Engineer: The target is a heme-binding protein from Pseudomonadota: MKPEIAQQMAEAAMIHCREAGYQVGVTVVDRFGIPQVFLRDRYAGVHVYETSRRKAWTAVSFRTGTSDLDLATQPGNSSFGIRHLSEALPLGGGLVIDGGGSMVGGIGVSGAPGPDLDDECAQAGIDAVEDQIAF

The starting binder is a nanobody, numbered sequentially along its chain: QVQLQESGGGLVQAGGSLRLSCAASGTTDNINLMGWYRQAPGKEREFVAAILSIGSIDYADSVKGRFTISRDNAKNTVYLQMNSLKPEDTAVYYCAVIRFDEELKKLFDYWGQGTQVTVSS

Computed backbone of the complex, before any changes:
Amino acid sequence: MKPEIAQQMAEAAMIHCREAGYQVGVTVVDRFGIPQVFLRDRYAGVHVYETSRRKAWTAVSFRTGTSDLDLATQPGNSSFGIRHLSEALPLGGGLVIDGGGSMVGGIGVSGAPGPDLDDECAQAGIDAVEDQIAF
Amino acid sequence: QVQLQESGGGLVQAGGSLRLSCAASGTTDNINLMGWYRQAPGKEREFVAAILSIGSIDYADSVKGRFTISRDNAKNTVYLQMNSLKPEDTAVYYCAVIRFDEELKKLFDYWGQGTQVTVSS
């Protein structure tokens, strides 16, 4: 994905969370899980780079949102082994970025009070640049 | 849908080496992870090593530096080279595959039947 579009996406996600009252970190990765952009709001916690990066990486690695992976990796469910990987973080806030019918990368958000709120901010980031991703 | 065939287990003296193989067949598109787990008698199954479709590799601490995972993408085959084997490596070794099904939009786990590795002192 173009770095400029990744930056706009991350910024929109961060601002969406800020307007909802939360300070977060946002990481956008390419289709290989390599970070292109990280933004941390002024008062976001110290852990948000590591956690937002791992959420984005996890979503791309398994082509699946991390909220769905959280459910799928509970003991007794399929895909249980994913939680043993050192880089995996199957916790909501990580989304796959689709462009023109193909996965082009992932976005991860961390620092909101719950993983569903992290997901909302991540989706807001994607929505803000949706027309530009296909490049 | 995925069938896994393990091979390469056996009896070896401490300090020796074995190479495990696992060939995946059937519906092998979108394999996201190929890896190895092991289970010793009276113990829980534990993670050994994995290689992901994006190229990332992970090892359990207990095998790091001694075991090497690799794969042949054309053959959908994963290998585990086990060097400097110790008696505590004695276990049944299971091949594992995680596949993403595009039609169902779900991940599925597949497990081999296991191959015995026995390391004598």

How does it sit?

Analyst: Every structure and binding effect here is computed, not measured. The binder's L33, L52, I54 and L107 cover a largely hydrophobic patch around the target's W57, F62 and L85. On the polar side, binder N30 and E102 engage target R63, while binder D58 and D109 hydrogen-bond to target S86 and S79, respectively. Each step starts from the parent, the best design so far.

Engineer: How do N32D and L52Y change binding?

Analyst: They sharply erode predicted binding. In CDR1, N32 hydrogen-bonds to the target's S61 backbone; in CDR2, L52 nestles among target W57, F62 and L85. The variant has no reliable pose. Tyrosine may crowd that site, but either swap could be responsible.

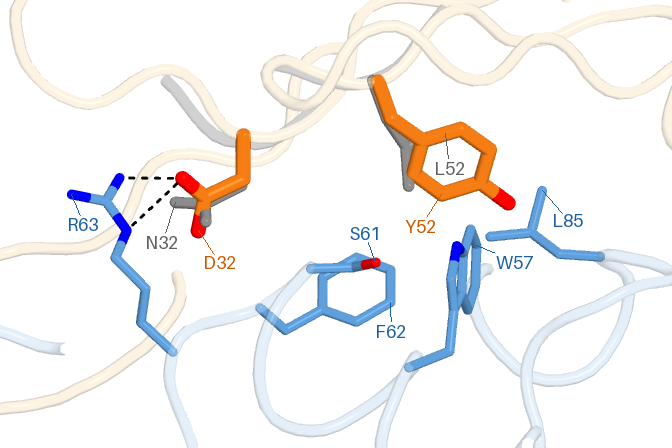
N32D and L52Y near target W57, S61, F62 and L85, with old side chains gray, new ones orange and target residues blue. Dashes in these pictures mark polar contacts in a single prediction; the text counts only contacts that most of the models share.

Engineer: Verdict on N32K with L33Y?

Analyst: Beneficial in the prediction, so this becomes the parent. K32 keeps contact with target F62 but gives up the S61 hydrogen bond, and binder N30 loses its bond to target R63. Y33 meets target F62 and L85 as leucine does; its broader ring may cover them better.

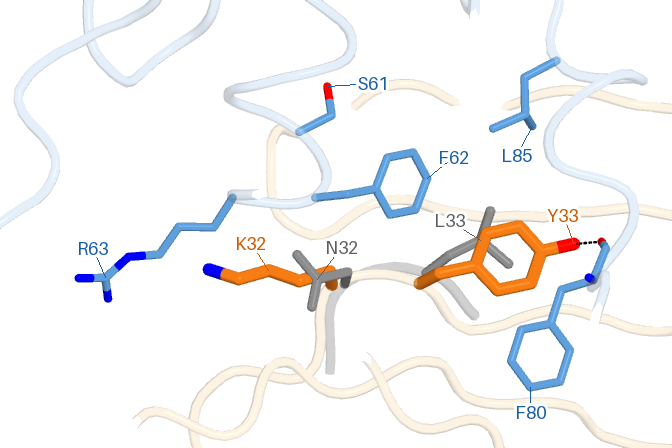
N32K and L33Y beside target S61, F62, R63 and L85.

Engineer: Could S53D and F100S cost the binder some grip?

Analyst: Yes, the modelled grip loosens greatly. In the parent, S53 grazes target S61, and F100 in CDR3 lies against target R63. No dependable pose emerges, perhaps because serine cannot cover arginine as a ring does, or because aspartate is costly to bury.

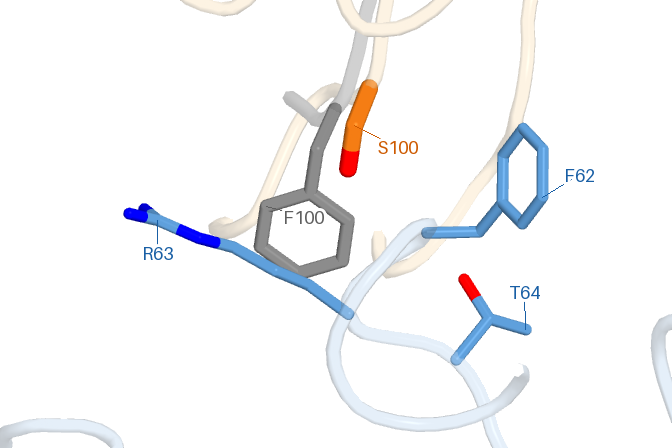
F100S near target F62, R63 and T64.

Engineer: Gain, loss or no change from Y33D and S53T?

Analyst: A large predicted loss, with the placement uncertain. Y33D puts a charge where a ring meets target F62 and L85, plausibly a poor match for those greasy side chains. The branched threonine near target S61 could also contribute.

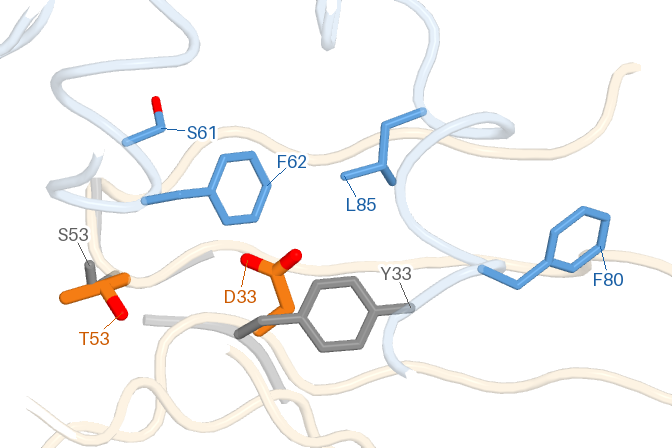
Y33D and S53T with target S61, F62 and L85.

Engineer: Is the Y33T, S56F, F100W variant worth pursuing?

Analyst: No, it is expected to bind far worse. It removes the ring against target F62 and L85, while enlarging the side chains against target W57 and R63. Without a trustworthy pose, those effects can't be separated.

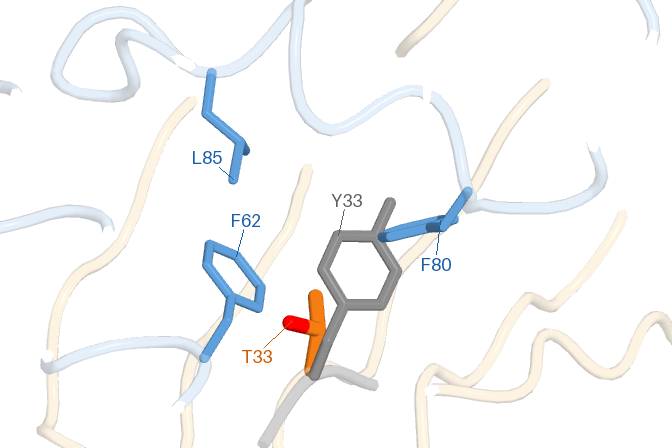
Y33T beside target F62, F80 and L85.

Engineer: Briefly, what do I54N and D109Q do?

Analyst: They weaken computed binding severely. In CDR2, I54 rests on target W57 and S61, which asparagine only brushes, and binder S56 loses W57 too. In CDR3, Q109 gains hydrogen bonds to the target's S79 and F80 backbone, so the lost hydrophobic contact seems the likelier cause.

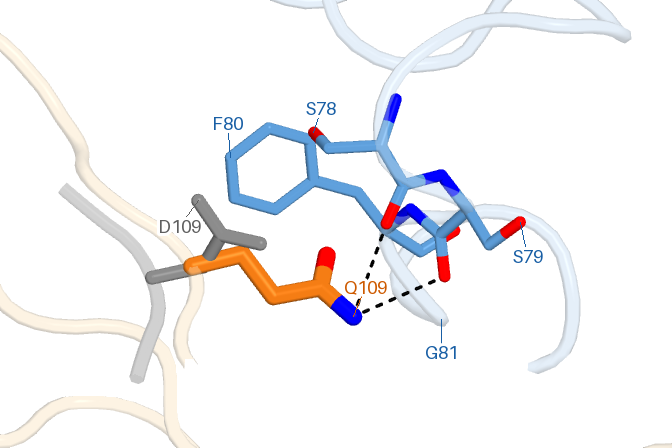
D109Q near target S78, S79 and F80.

Engineer: What's the verdict on S53W and F100Y?

Analyst: Predicted to be beneficial, and both carry forward. Where serine skims target S61, W53 reaches target F32, V60, S61 and M103 and hydrogen-bonds to the S61 backbone. Y100 stays against target R63. The added hydrophobic contact probably helps, though the swaps aren't separated.

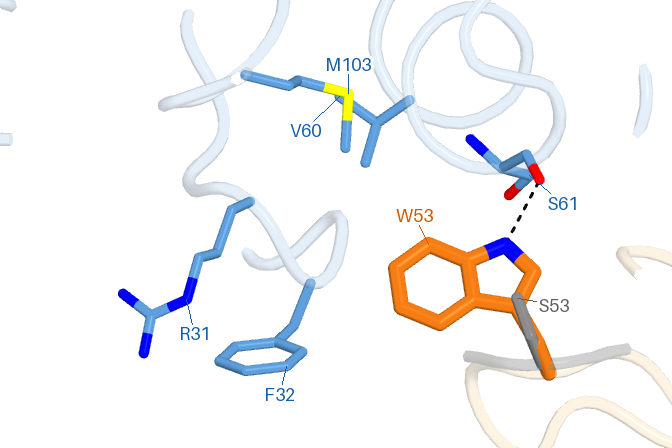
S53W among target F32, V60, S61 and M103.

Engineer: Might D58S and D109Q loosen the grip?

Analyst: Yes, drastically, by the prediction. S58 in CDR2 keeps target L85 and the S86 backbone bond, but loses the bond to the S86 side chain. Q109 loses this parent's hydrogen bonds to target S79. Binder W53 also comes away from target F32, V60 and M103, suggesting a wider shift.

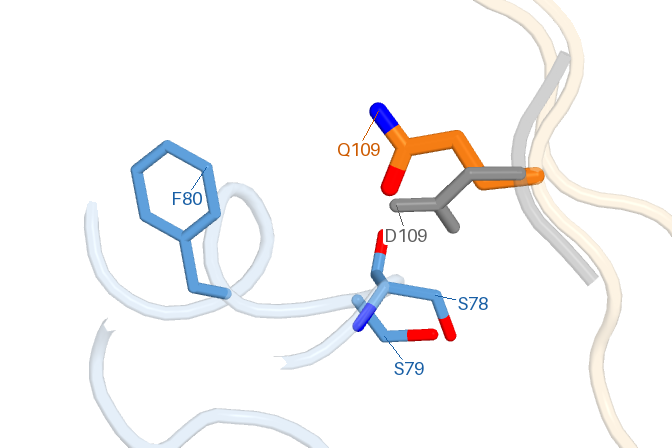
D109Q beside target S78, S79 and F80.

Engineer: A50L with L107F: gain, loss or no change?

Analyst: A heavy computed loss. In the parent, A50 in CDR2 just reaches target L85, and L107 in CDR3 leans on target F62. Both swaps add bulk that may not fit, but the variant's pose is too uncertain to confirm that.

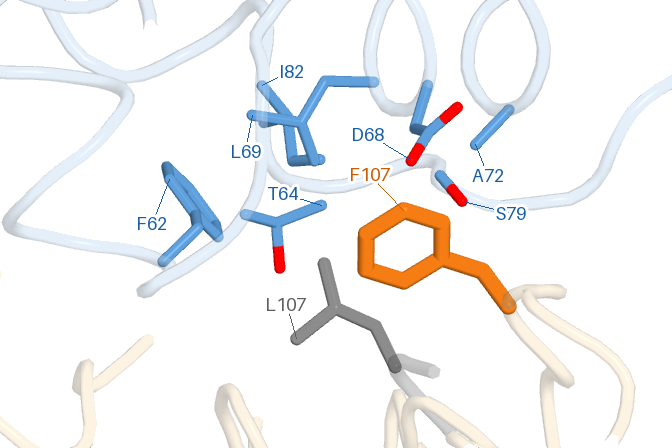
L107F near target F62, L69 and I82.

Engineer: Are L52G and S56A worth pursuing for binding?

Analyst: No, predicted binding is much worse, with no settled pose. Glycine removes the side chain between target W57, F62 and L85, probably leaving a gap and loosening CDR2. Alanine strips a hydroxyl beside target W57.

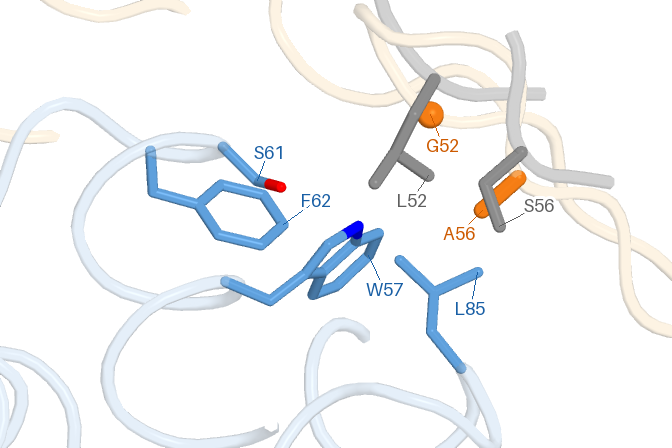
L52G and S56A with target W57, F62 and L85.

Engineer: In short, how do L52F and D109W affect binding?

Analyst: They erode modelled binding badly. Phenylalanine enlarges the residue facing target W57, F62 and L85, and tryptophan replaces the carboxylate bonded to target S79. Crowding is plausible, though the variant can't be placed with confidence.

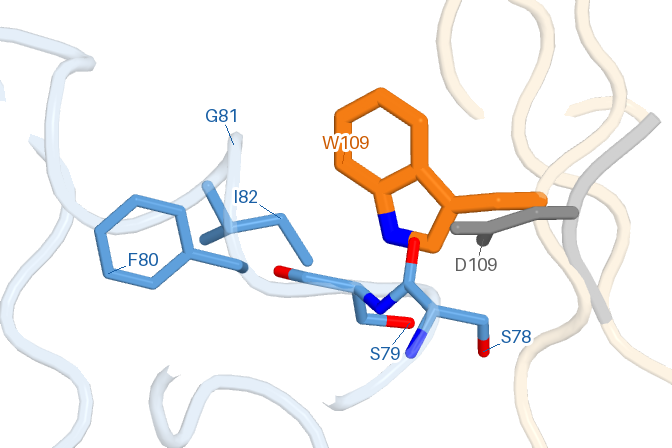
D109W near target S78, S79, F80 and I82.

Engineer: Your verdict on Y33W and D109P?

Analyst: Strongly detrimental in the prediction, and no clear pose results. Y33 contacts target L85 in this parent, and tryptophan may be too large there. Proline restricts the backbone and cannot reproduce D109's hydrogen bonds to target S79.

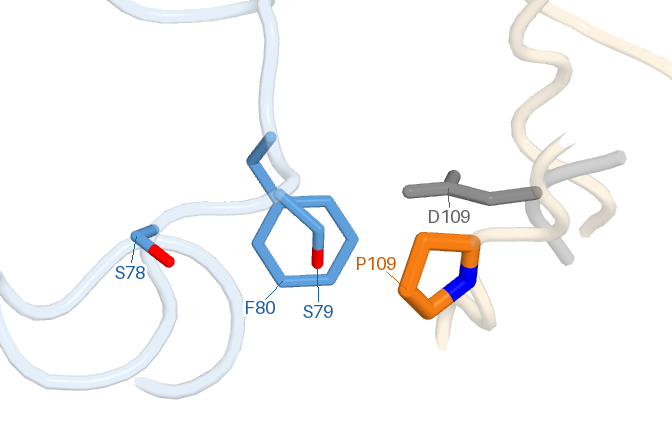
D109P beside target S78, S79 and F80.

Engineer: Could Y33L and W53S cost some grip?

Analyst: Yes, the expected grip loosens. Both restore starting residues. L33 keeps target L85 and picks up F62, but S53 gives up target F32, V60, M103 and the S61 backbone bond. That supports a contribution from tryptophan, without isolating it.

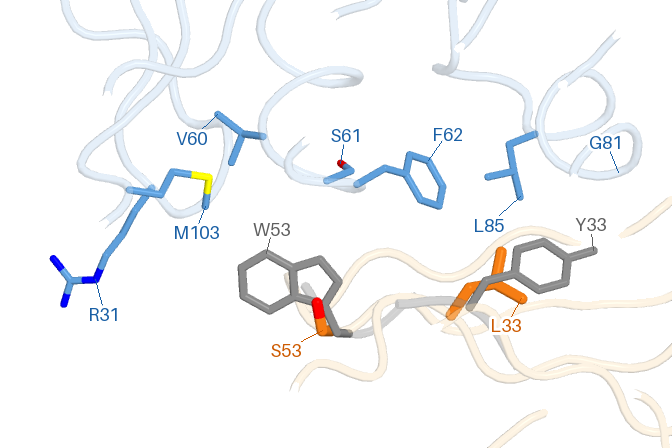
Y33L and W53S with target V60, S61, F62, L85 and M103.

Engineer: Is it gain, loss or no change for Y33N and L107T?

Analyst: A steep predicted loss. Smaller, polar side chains replace those touching target L85 and F62. The pose is unresolved, but poorer coverage of that hydrophobic patch is a reasonable inference.

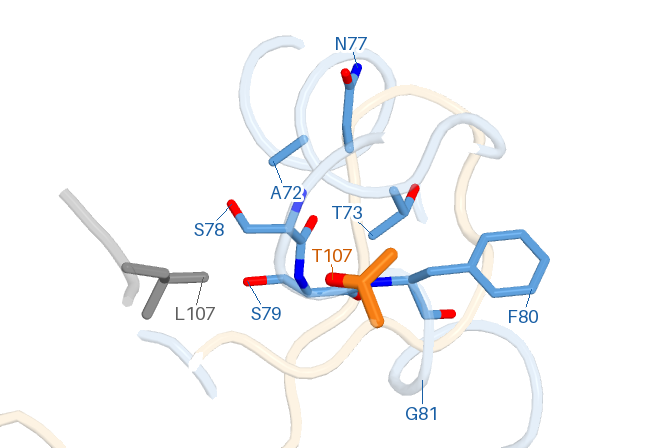
L107T, laid onto the earlier design's pose, near target S78, S79 and F80.

Engineer: Is a variant with N30D, K32L and S56Y worth pursuing?

Analyst: Yes, it is predicted to bind better and becomes the parent. In CDR1, N30 has no steady contact, whereas D30 forms a salt bridge with target R63. L32 keeps target F62 and adds R63, removing a positive charge near that arginine. Y56 extends beyond target W57 to L85 and E87, hydrogen-bonding to the E87 backbone. Together these appear to outweigh losing binder E102's salt bridge and L107's contact with target F62.

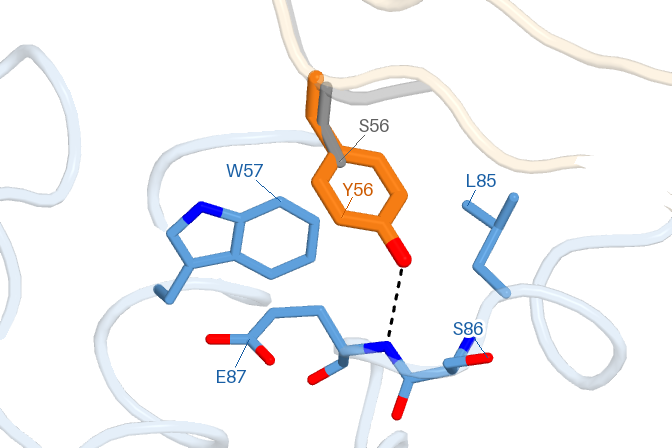
S56Y against target W57, L85 and E87.

Engineer: Briefly, how do L52F and V97L change binding?

Analyst: They cut computed binding sharply. F52 keeps leucine's partners and adds target S61, but binder Y33 loses target F62, and binder W53 loses target F32 and V60. The ring may displace its neighbours. Position 97 in CDR3 makes no lasting contact either way, though it could act indirectly.

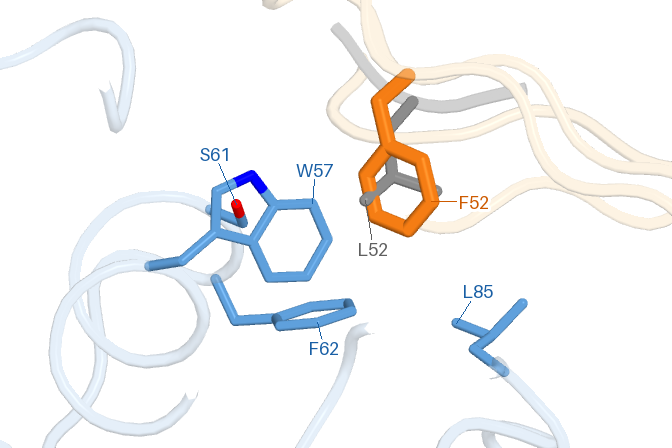
L52F among target W57, S61, F62 and L85.

Engineer: Verdict on F108M, D109Y and Y110L?

Analyst: About neutral in the prediction, so the parent stays. Within CDR3, Y109 trades a hydrogen bond to target S79 for contact with target F80, which L110 now grazes. Position 108 still has no steady contact. The exchanges may roughly cancel.

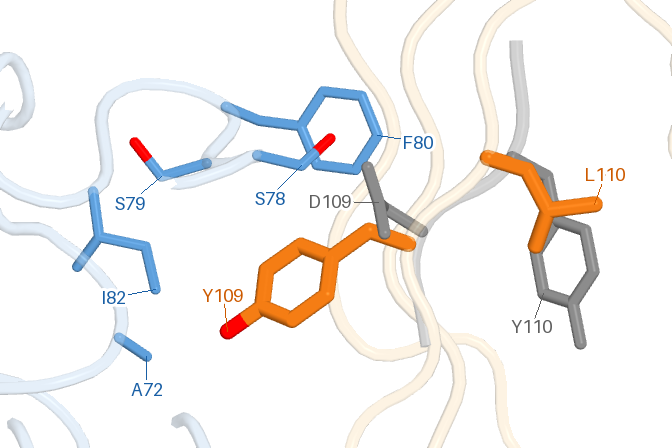
D109Y and Y110L near target S79, F80 and I82.

Engineer: Which design comes out best overall?

Analyst: The one carrying N30D, N32L, L33Y, S53W, S56Y and F100Y relative to the start. It has a confidently modelled interface and is predicted to bind far better than the starting design: QVQLQESGGGLVQAGGSLRLSCAASGTTDDILYMGWYRQAPGKEREFVAAILWIGYIDYADSVKGRFTISRDNAKNTVYLQMNSLKPEDTAVYYCAVIRYDEELKKLFDYWGQGTQVTVSS

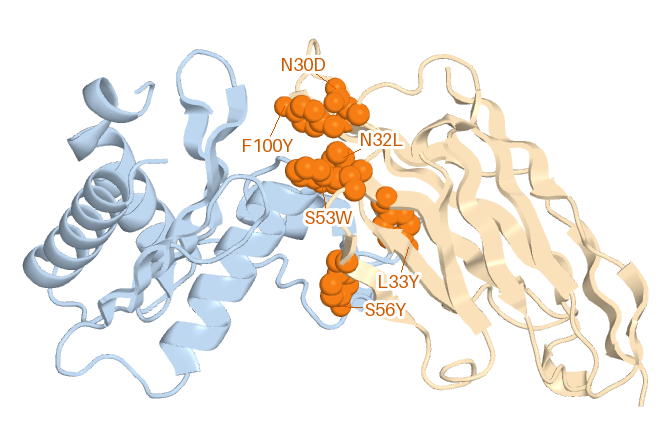
The final complex, with the target pale blue, the binder pale orange and side chains that differ from the start as orange spheres.

Engineer: What does this target want from a binder?

Analyst: The predictions favor closely fitted hydrophobic cover over target W57, F62 and L85. On the binder, that means leucine at 52, tyrosine at 33, with leucine tolerated, and nonpolar side chains at 32 and 54. They also favor aromatics that widen the contact while bonding to the target's backbone: W53 toward target F32, V60, S61 and M103, and Y56 toward target L85 and E87.

Around that core, they favor binder D30 and Y100 beside target R63, and binder D58 bonded to target S86. Aspartate suits binder position 109, though a variant with tyrosine there holds level.

Because the swaps come in groups, the cautions are inferences: avoid enlarging or removing the binder's L52 side chain, putting small polar residues or tryptophan at 33, making 54 polar, or placing aspartate at 32 or 53. Added bulk looks favorable where it reaches new target surface without disturbing the core.